The target was a DUF6673 family protein from Clostridium botulinum, possibly just one domain of it.

Target sequence: MLINNVEIEDLDLLDADVAERYQGALEKMEKAEKIETTNLSEIIRHECGKVFDFLNEVFGEGTDKKIFGNKTNYGECENAFKQLIDYANKEVKNITKKFK

Starting nanobody, numbered sequentially along the chain: QVKLQESGGGLVQPGGSLRLSCASSVPVWDLKRMGWYRQAPGKQRELVAGISRYGLIKYADSVKGRFTISRDDAKNTVFLQMNSLTTEDTAVYYCNALDSGIHTEVDYWGQGTQVTVSS

Modelled complex:
């Protein structure tokens, strides 16, 4: 699949272990606390760090470097994460149609 | 700032179905979560179902297996499919959205749509 024009391995949500890892990573992202600072650089690093950790947990160590290189850009991180979630939600819809 | 418009309420017989819709004035991806609450006369407002921007879903125990929340990002809309309705489901149903800024979280509410389950 393409994320920010970088090719990464497809997310096989038909595999129970992949689906469990994906779900667990989402729950960690949703439970993450907001950082208590007004420093913009610290906020950006914190928010991007959550995306880095998510990608590395789901796809393996170094996935964040593969997609973003050495950049810590809030817009690029949010776009990458949205592209992945949109892909995953589309796949879940296709899978769940089979169980109606 | 965020406007929510409910539709789909009405009168239905016990055992019937209704589908509620909530249109958002902003992309639903920009909202941390959306959901449905309900309030029966003389009772407190209670959570019915919620869905996060990431697709994580939560239901009240009283509606599990009968109600289904979903969202359509292209339509900026969240839906509540209500099946096997009983008179105990009679309430005003409110759409809720949680908008999450860097240091702030703000709840937005629709005006509500009446659901009446009666013979």
């Amino acid at each position: 699949m393409l994320i920010n024009n970088v090719e990464i391995e497809d997310l096989d949500l038909l595999d129970a272990d992949v689906a469990e890892r994906y779900q667990g990573a989402l729950e960690k992202m949703e439970k993450a606390e907001k950082i208590e600072t007004t420093n913009l650089s610290e906020i950006i690093r914190h928010e991007c760090g959550k995306v880095f950790d998510f990608l590395n947990e789901v796809f393996g160590e170094g996935t964040d470097k593969k997609i973003f290189g050495n950049k810590t850009n809030y817009g690029e991180c949010e776009n990458a994460f949205k592209q992945l979630i949109d892909y995953a939600n589309k796949e879940v819809k296709n899978i769940t149609k089979k169980f109606k | 700032q965020v406007k929510l418009q409910e539709s789909g309420g009405g009168l239905v017989q016990p055992g019937g179905s209704l589908r509620l819709s909530c249109a958002s004035s902003v992309p639903v991806w920009d909202l941390k979560r959306m959901g449905w609450y309900r309030q029966a006369p003389g009772k407190q407002r209670e959570l019915v179902a919620g869905i996060s921007r990431y697709g994580l879903i939560k239901y009240a125990d009283s509606v599990k297996g009968r109600f289904t929340i979903s969202r359509d990002d292209a339509k900026n809309t969240v839906f509540l499919q209500m099946n096997s309705l009983t008179t105990e489901d009679t309430a005003v149903y409110y759409c809720n959205a949680l908008d999450s800024g860097i240091h702030t979280e703000v709840d937005y509410w629709g005006q509500g749509t009446q659901v009446t389950v009666s013979s």

No experiment stands behind these structures or binding outcomes; they are all computed predictions.

We began with two replacements in the nanobody, W29D in CDR1 and S52V in CDR2. Following these, predicted binding to the target was reduced. Neither the starting design nor this variant settled reliably on the target, so there were no contacts to explain the drop. The starting design remained the running best.

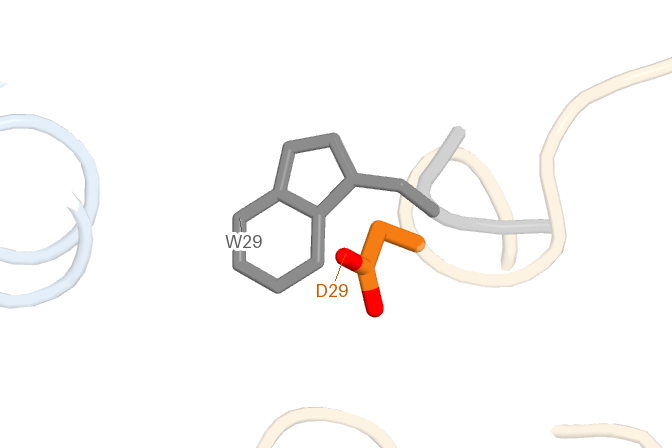
W29D, with the old binder laid onto the new pose, the old side chain gray and the new one orange; target residues are blue in these close-ups, but none was near enough to draw here. Only one of the repeated predictions is pictured each time, with dashes for its possible hydrogen bonds; the text follows the consensus of the predictions, so the two can differ.

Next came R53L in CDR2, with G101L and T104I in CDR3. Predicted affinity for this variant went down. All three replacements made the loops greasier, but the nanobody still found no dependable position on the target, and we left them behind.

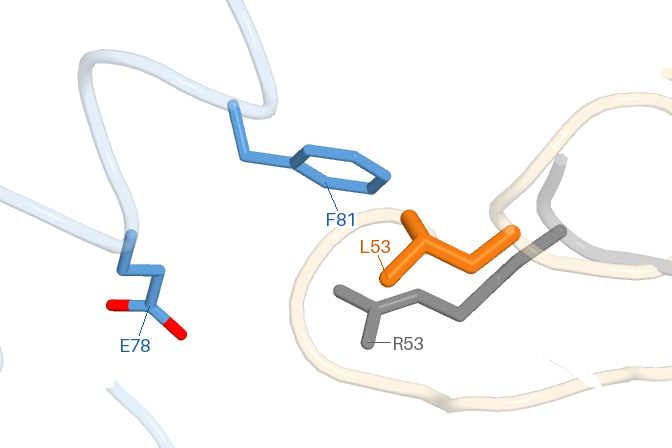
The binder's R53L, shown with target residues E78 and F81.

The next variant paired Y54F in CDR2 with S100L in CDR3. As a result, predicted affinity toward the target was lost relative to the starting design. Each replacement removed a hydroxyl group, though with the placement uncertain both before and after, we could not tie that to any contact. Neither was kept.

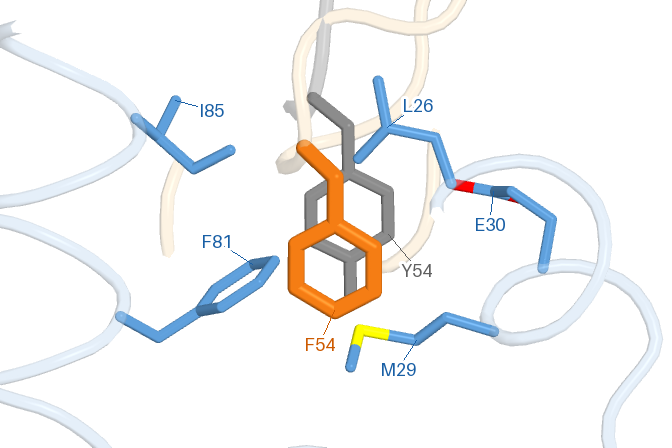
The binder's Y54F, shown with target residues L26, M29, E30, F81 and I85.

Then came D99L and H103Y, both in CDR3. Here was the computed call: binding was sharply up. For the first time, the nanobody took a well-defined position on the target. Its new Y103 lay against the target's T38 and I43, while L99 made no lasting contact. Over in CDR2, the binder's Y54 rested on a largely hydrophobic helical patch formed by target L26, M29, E30 and F81.

A tyrosine ring offers a good surface to an isoleucine, and exchanging the aspartate for leucine may have changed how the loop sat. Since the replacements came together, neither could take the credit alone. Both were carried forward in the new running best.

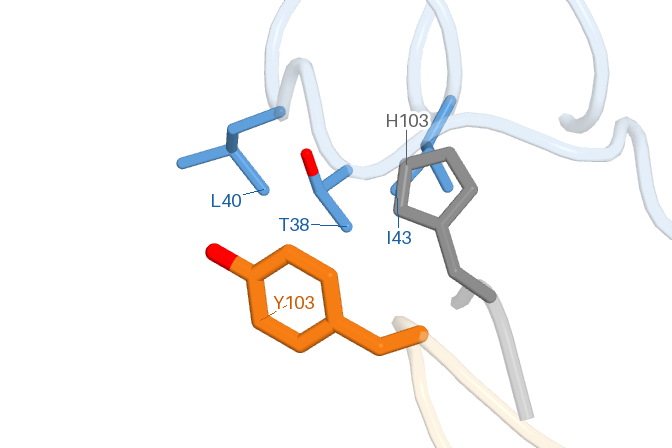
The binder's H103Y, with the old binder laid onto the new pose, near target T38, L40 and I43.

On that background came Y54K and Y103D. Following these replacements, modelled binding was greatly reduced. The binder's Y54 had covered the patch around target L26 and F81, and its Y103 had touched target T38 and I43. With both rings exchanged for charged groups, the defined pose disappeared. Charges are costly to bury against nonpolar surfaces, which was a plausible reason, and the running best kept its tyrosines.

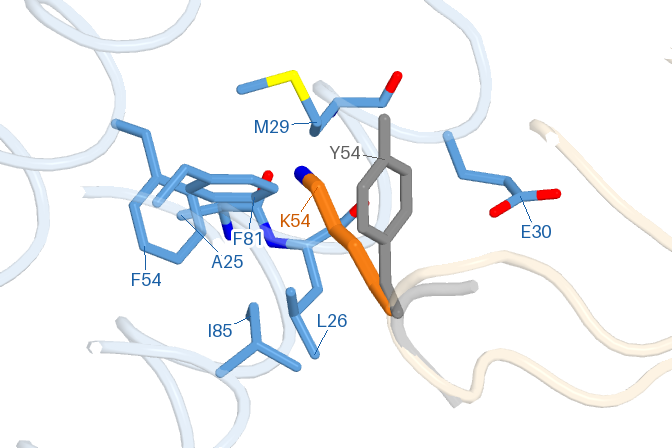
The binder's Y54K, with the variant laid onto the earlier design's pose, among target residues including L26, M29, E30, F81 and I85.

The next variant carried S100T, G101T and T104S, all in CDR3. Its predicted affinity went up. Locally, little changed: binder position 100 still hydrogen-bonded to K34 in a target loop, position 101 still did so through its backbone, and position 104 still only grazed that lysine.

The gains appeared elsewhere. The binder's K32 formed a hydrogen bond to the backbone of target E30, and its I102 settled against target I43. Threonine is branched and less flexible than serine or glycine, so a steadier loop was one possible explanation. This variant, with all three replacements, became the running best.

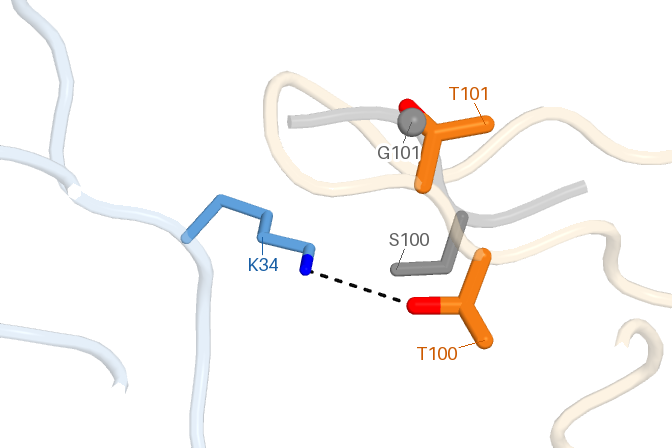
The binder's G101T and S100T, shown with target K34.

Then we had K32Y in CDR1, together with Y54F. As a result, much of the predicted affinity was lost. The binder's K32 had leaned on target E30 and donated hydrogen bonds to the backbone of target E30 and A32. Its Y54 had covered the hydrophobic patch, by now including target I85. Afterward, no reliable pose remained.

A rigid tyrosine probably could not reach those backbone carbonyls as a flexible lysine did. The missing hydroxyl at position 54 might also have mattered, and we could not separate the two. Both replacements were dropped.

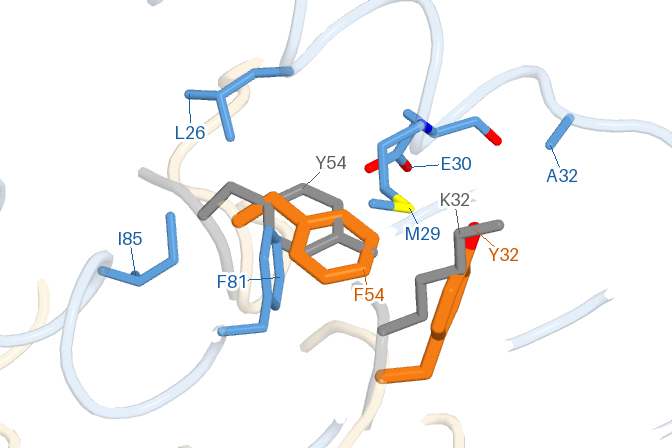
The binder's Y54F and K32Y, shown with target L26, M29, E30, A32, F81 and I85.

Next were R53Y, L56Y and T101D. The computed call here was that binding was far down. The binder's R53 had formed a salt bridge with target E78, whereas the tyrosine lay on target F81 and K82 instead. At binder position 56, leucine had touched target L26, E27 and E30, and tyrosine gave up L26. The binder's D101 retained the backbone hydrogen bond to target K34.

Elsewhere, binder Y54 gained a hydrogen bond to target E30, and binder I102 reached target L40. But binder W29 came off target F81, and binder K32 lost its hold on target E30. The new contacts apparently did not pay for the lost ones, and the running best stood.

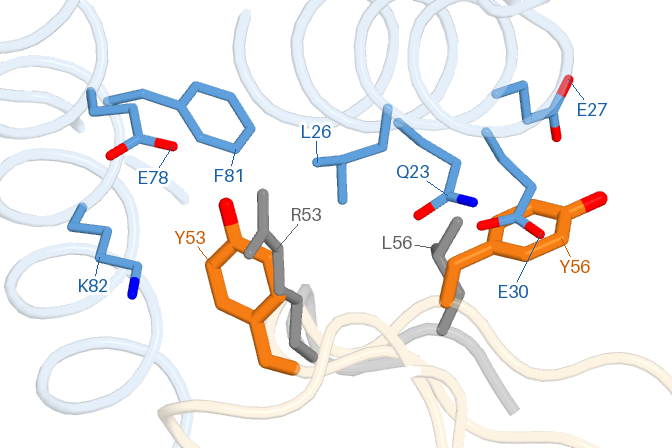
The binder's L56Y and R53Y, shown with target Q23, L26, E27, E30, E78, F81 and K82.

The next variant combined L56E with T101K. Following these replacements, expected binding was strongly reduced. The binder's L56 had sat against target L26, E27 and E30, and its T101 had bonded to target K34; now the nanobody had no settled placement. One replacement put a negative charge beside glutamates, and the other put a positive charge beside a lysine, so repulsion at either site was a reasonable inference. We kept neither.

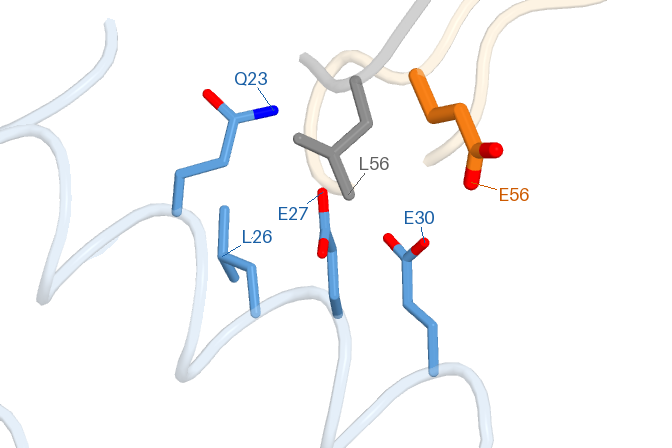
The binder's L56E, shown with target Q23, L26, E27 and E30.

Then came V28L in CDR1 and S104D in CDR3. Predicted affinity for this variant went up. Binder position 28 had no persistent target contact as either valine or leucine, and position 104 only brushed target K34 as either serine or aspartate. The contacts therefore did not explain the gain. A loose attraction between the aspartate and that lysine was possible, but no salt bridge appeared. Both replacements joined the running best.

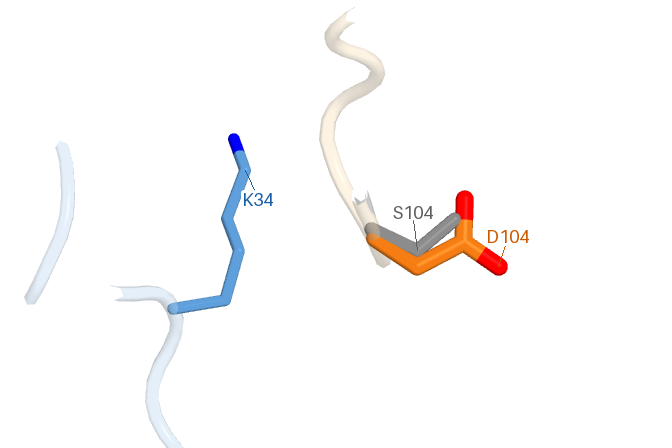
The binder's S104D, shown with target K34.

The next set was R53N, Y54R and E105Q. As a result, a great deal of predicted affinity was lost. Before, binder R53 had paired with target E78, Y54 had covered the hydrophobic patch, and E105 had rested against target K34. Afterward, the pose could not be trusted. The variant had removed two charges that complemented the target and placed a new one on a mostly nonpolar surface, any of which could have hurt. The running best was unchanged.

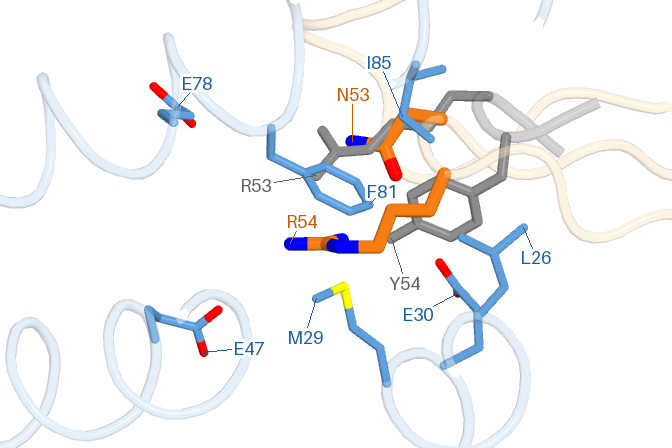
The binder's Y54R and R53N, shown with target L26, M29, E30, E47, E78, F81 and I85.

Next came L56F with Y103D. The call from the prediction was that binding was down. The phenylalanine kept the leucine's contacts with target L26, E27 and E30 and added Q23. The aspartate still touched target I43, as the tyrosine had, and binder S52 gained a hydrogen bond to target E30.

However, binder R53 lost its salt bridge to target E78, Y54 left target I85, and I102 left target I43. The replacements may have shifted the nanobody enough to loosen its neighboring contacts, and they were not kept. Notice, though, that the pose survived Y103D here, which suggested that Y54K had contributed to the earlier collapse.

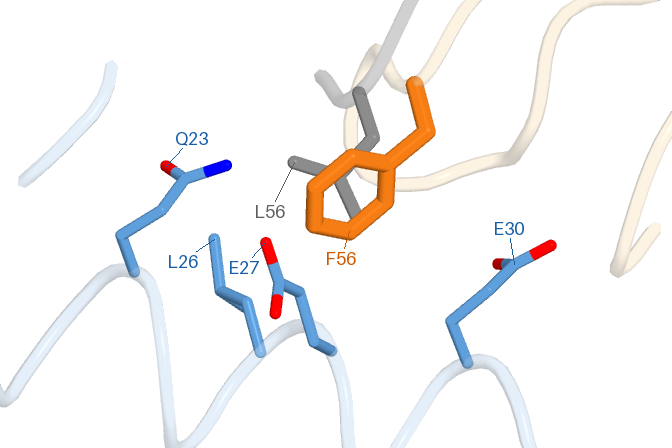
The binder's L56F, shown with target Q23, L26, E27 and E30.

Another variant brought S52I and Y54F, both in CDR2. Following these, predicted binding was greatly reduced. The binder's small S52 had just skimmed target E30, next to where Y54 lay on the patch, and the variant had no dependable pose. A bulky isoleucine may have crowded that spot, or the tyrosine hydroxyl may have been needed. Y54F had now appeared in three poorer variants, though never alone. We stayed with the running best.

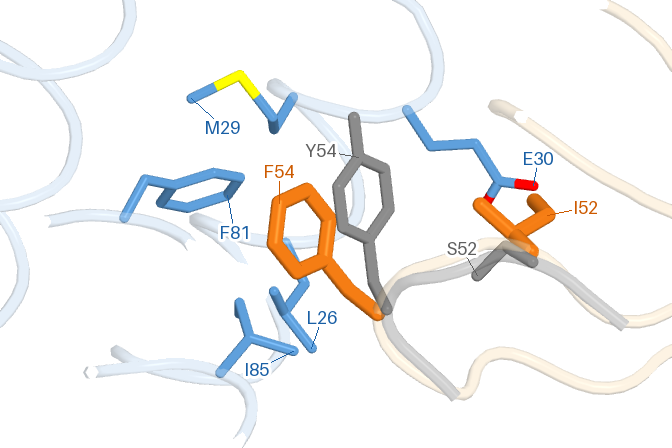
The binder's Y54F and S52I, with the variant laid onto the earlier design's pose, near target L26, M29, E30, F81 and I85.

Then we had S52D and I102G. Predicted affinity for this variant went down steeply. The binder's S52 had been at the edge of target E30, and its I102 had nestled against target I43 and Y74. Once they were replaced, the placement became uncertain. Glycine left no side chain to fill that hydrophobic site, and aspartate brought a like charge toward the glutamate, so both were plausible causes. Neither went forward.

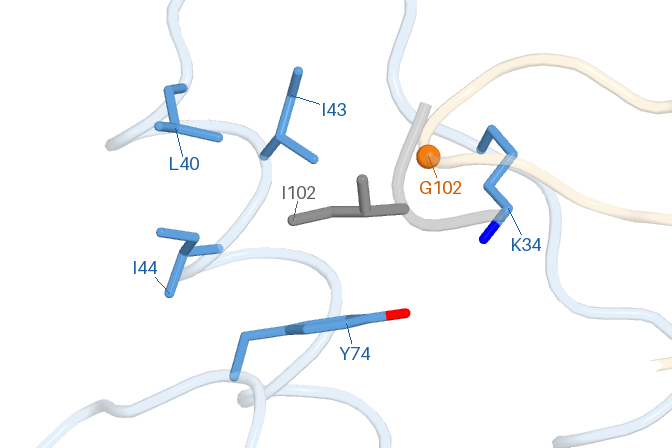
The binder's I102G, with the variant laid onto the earlier design's pose, near target K34, L40, I43, I44 and Y74.

The next pair was Y54N and L56N. As a result, affinity toward the target was lost by a wide margin in the prediction. Together, the binder's tyrosine and leucine had covered the helical face from target L26 to E30, with the ring reaching across to target F81 and I85. With asparagines, no clear pose emerged. These small polar side chains probably could not cover that surface, and the running best held.

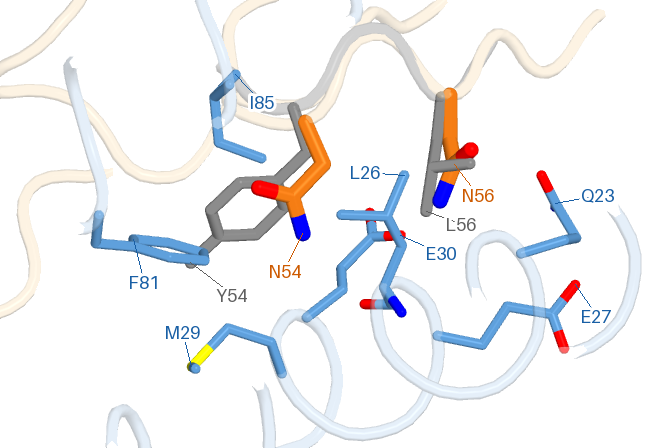
The binder's Y54N and L56N, with the variant laid onto the earlier design's pose, near target Q23, L26, E27, M29, E30, F81 and I85.

Then came Y103Q and D104P in CDR3. Here the computed call was that binding was far down. The binder's Y103 had rested on target I43, but glutamine left it and only grazed target K34. Proline gave up the aspartate's light touch on that same lysine. Binder W29 gained a hydrogen bond to target E78, and binder I102 reached target L40, apparently without compensating. Losing the ring, losing the charge or constraining the loop with proline could each have contributed, and both replacements were discarded.

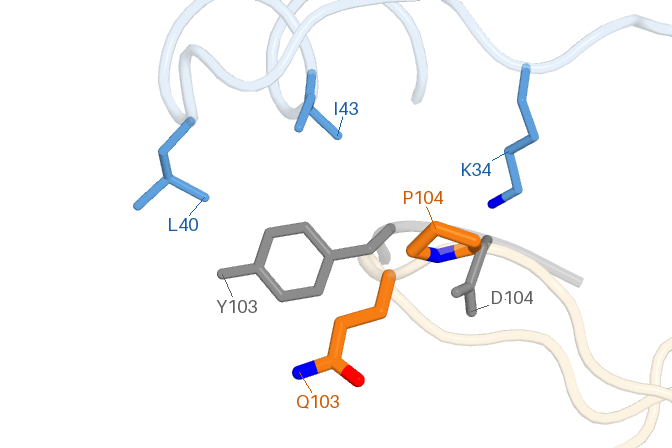
The binder's Y103Q and D104P, shown with target K34, L40 and I43.

The best design overall was therefore the variant that added V28L and S104D. Relative to the start, it carried V28L, D99L, S100T, G101T, H103Y and T104D, and it was predicted to bind far better, with a well-defined interface.

Its sequence was: QVKLQESGGGLVQPGGSLRLSCASSVPLWDLKRMGWYRQAPGKQRELVAGISRYGLIKYADSVKGRFTISRDDAKNTVFLQMNSLTTEDTAVYYCNALLTTIYDEVDYWGQGTQVTVSS

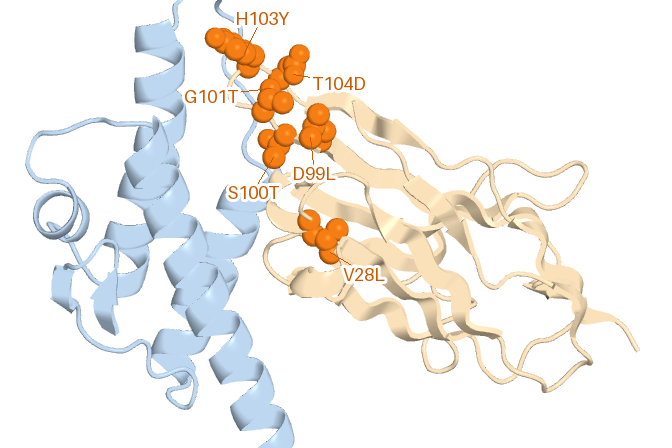
The whole final complex, with the target pale blue, the binder pale orange and the side chains that differ from the start as orange spheres.

So what did this target want from a binder? Since replacements always came in groups, the lessons for individual positions were inferences. The predictions favored aromatic and aliphatic cover for the target's helices: binder Y54 on L26, M29, E30, F81 and I85, binder L56 on L26, E27 and E30, and binder W29 on F81, K82 and I85. At a second hydrophobic site, they favored binder I102 against target I43 and Y74, with binder Y103 also on I43.

Around that packing, they favored well-matched polar partners. Binder R53 paired with target E78, and binder K32 reached the backbone of target E30 and A32. Target K34 was held by hydrogen bonds from binder T100 and the backbone of T101, with binder E105 against it and D104 nearby.

The predictions disfavored variants that put charged or small polar side chains at binder positions 54, 56 or 103, stripped the side chain from 102, or placed like charges beside target E30 or K34. Extra bulk was no remedy either: variants with larger residues at binder position 52 or rings at 56 all fared worse, as did every variant that gave up the binder's R53 or Y54.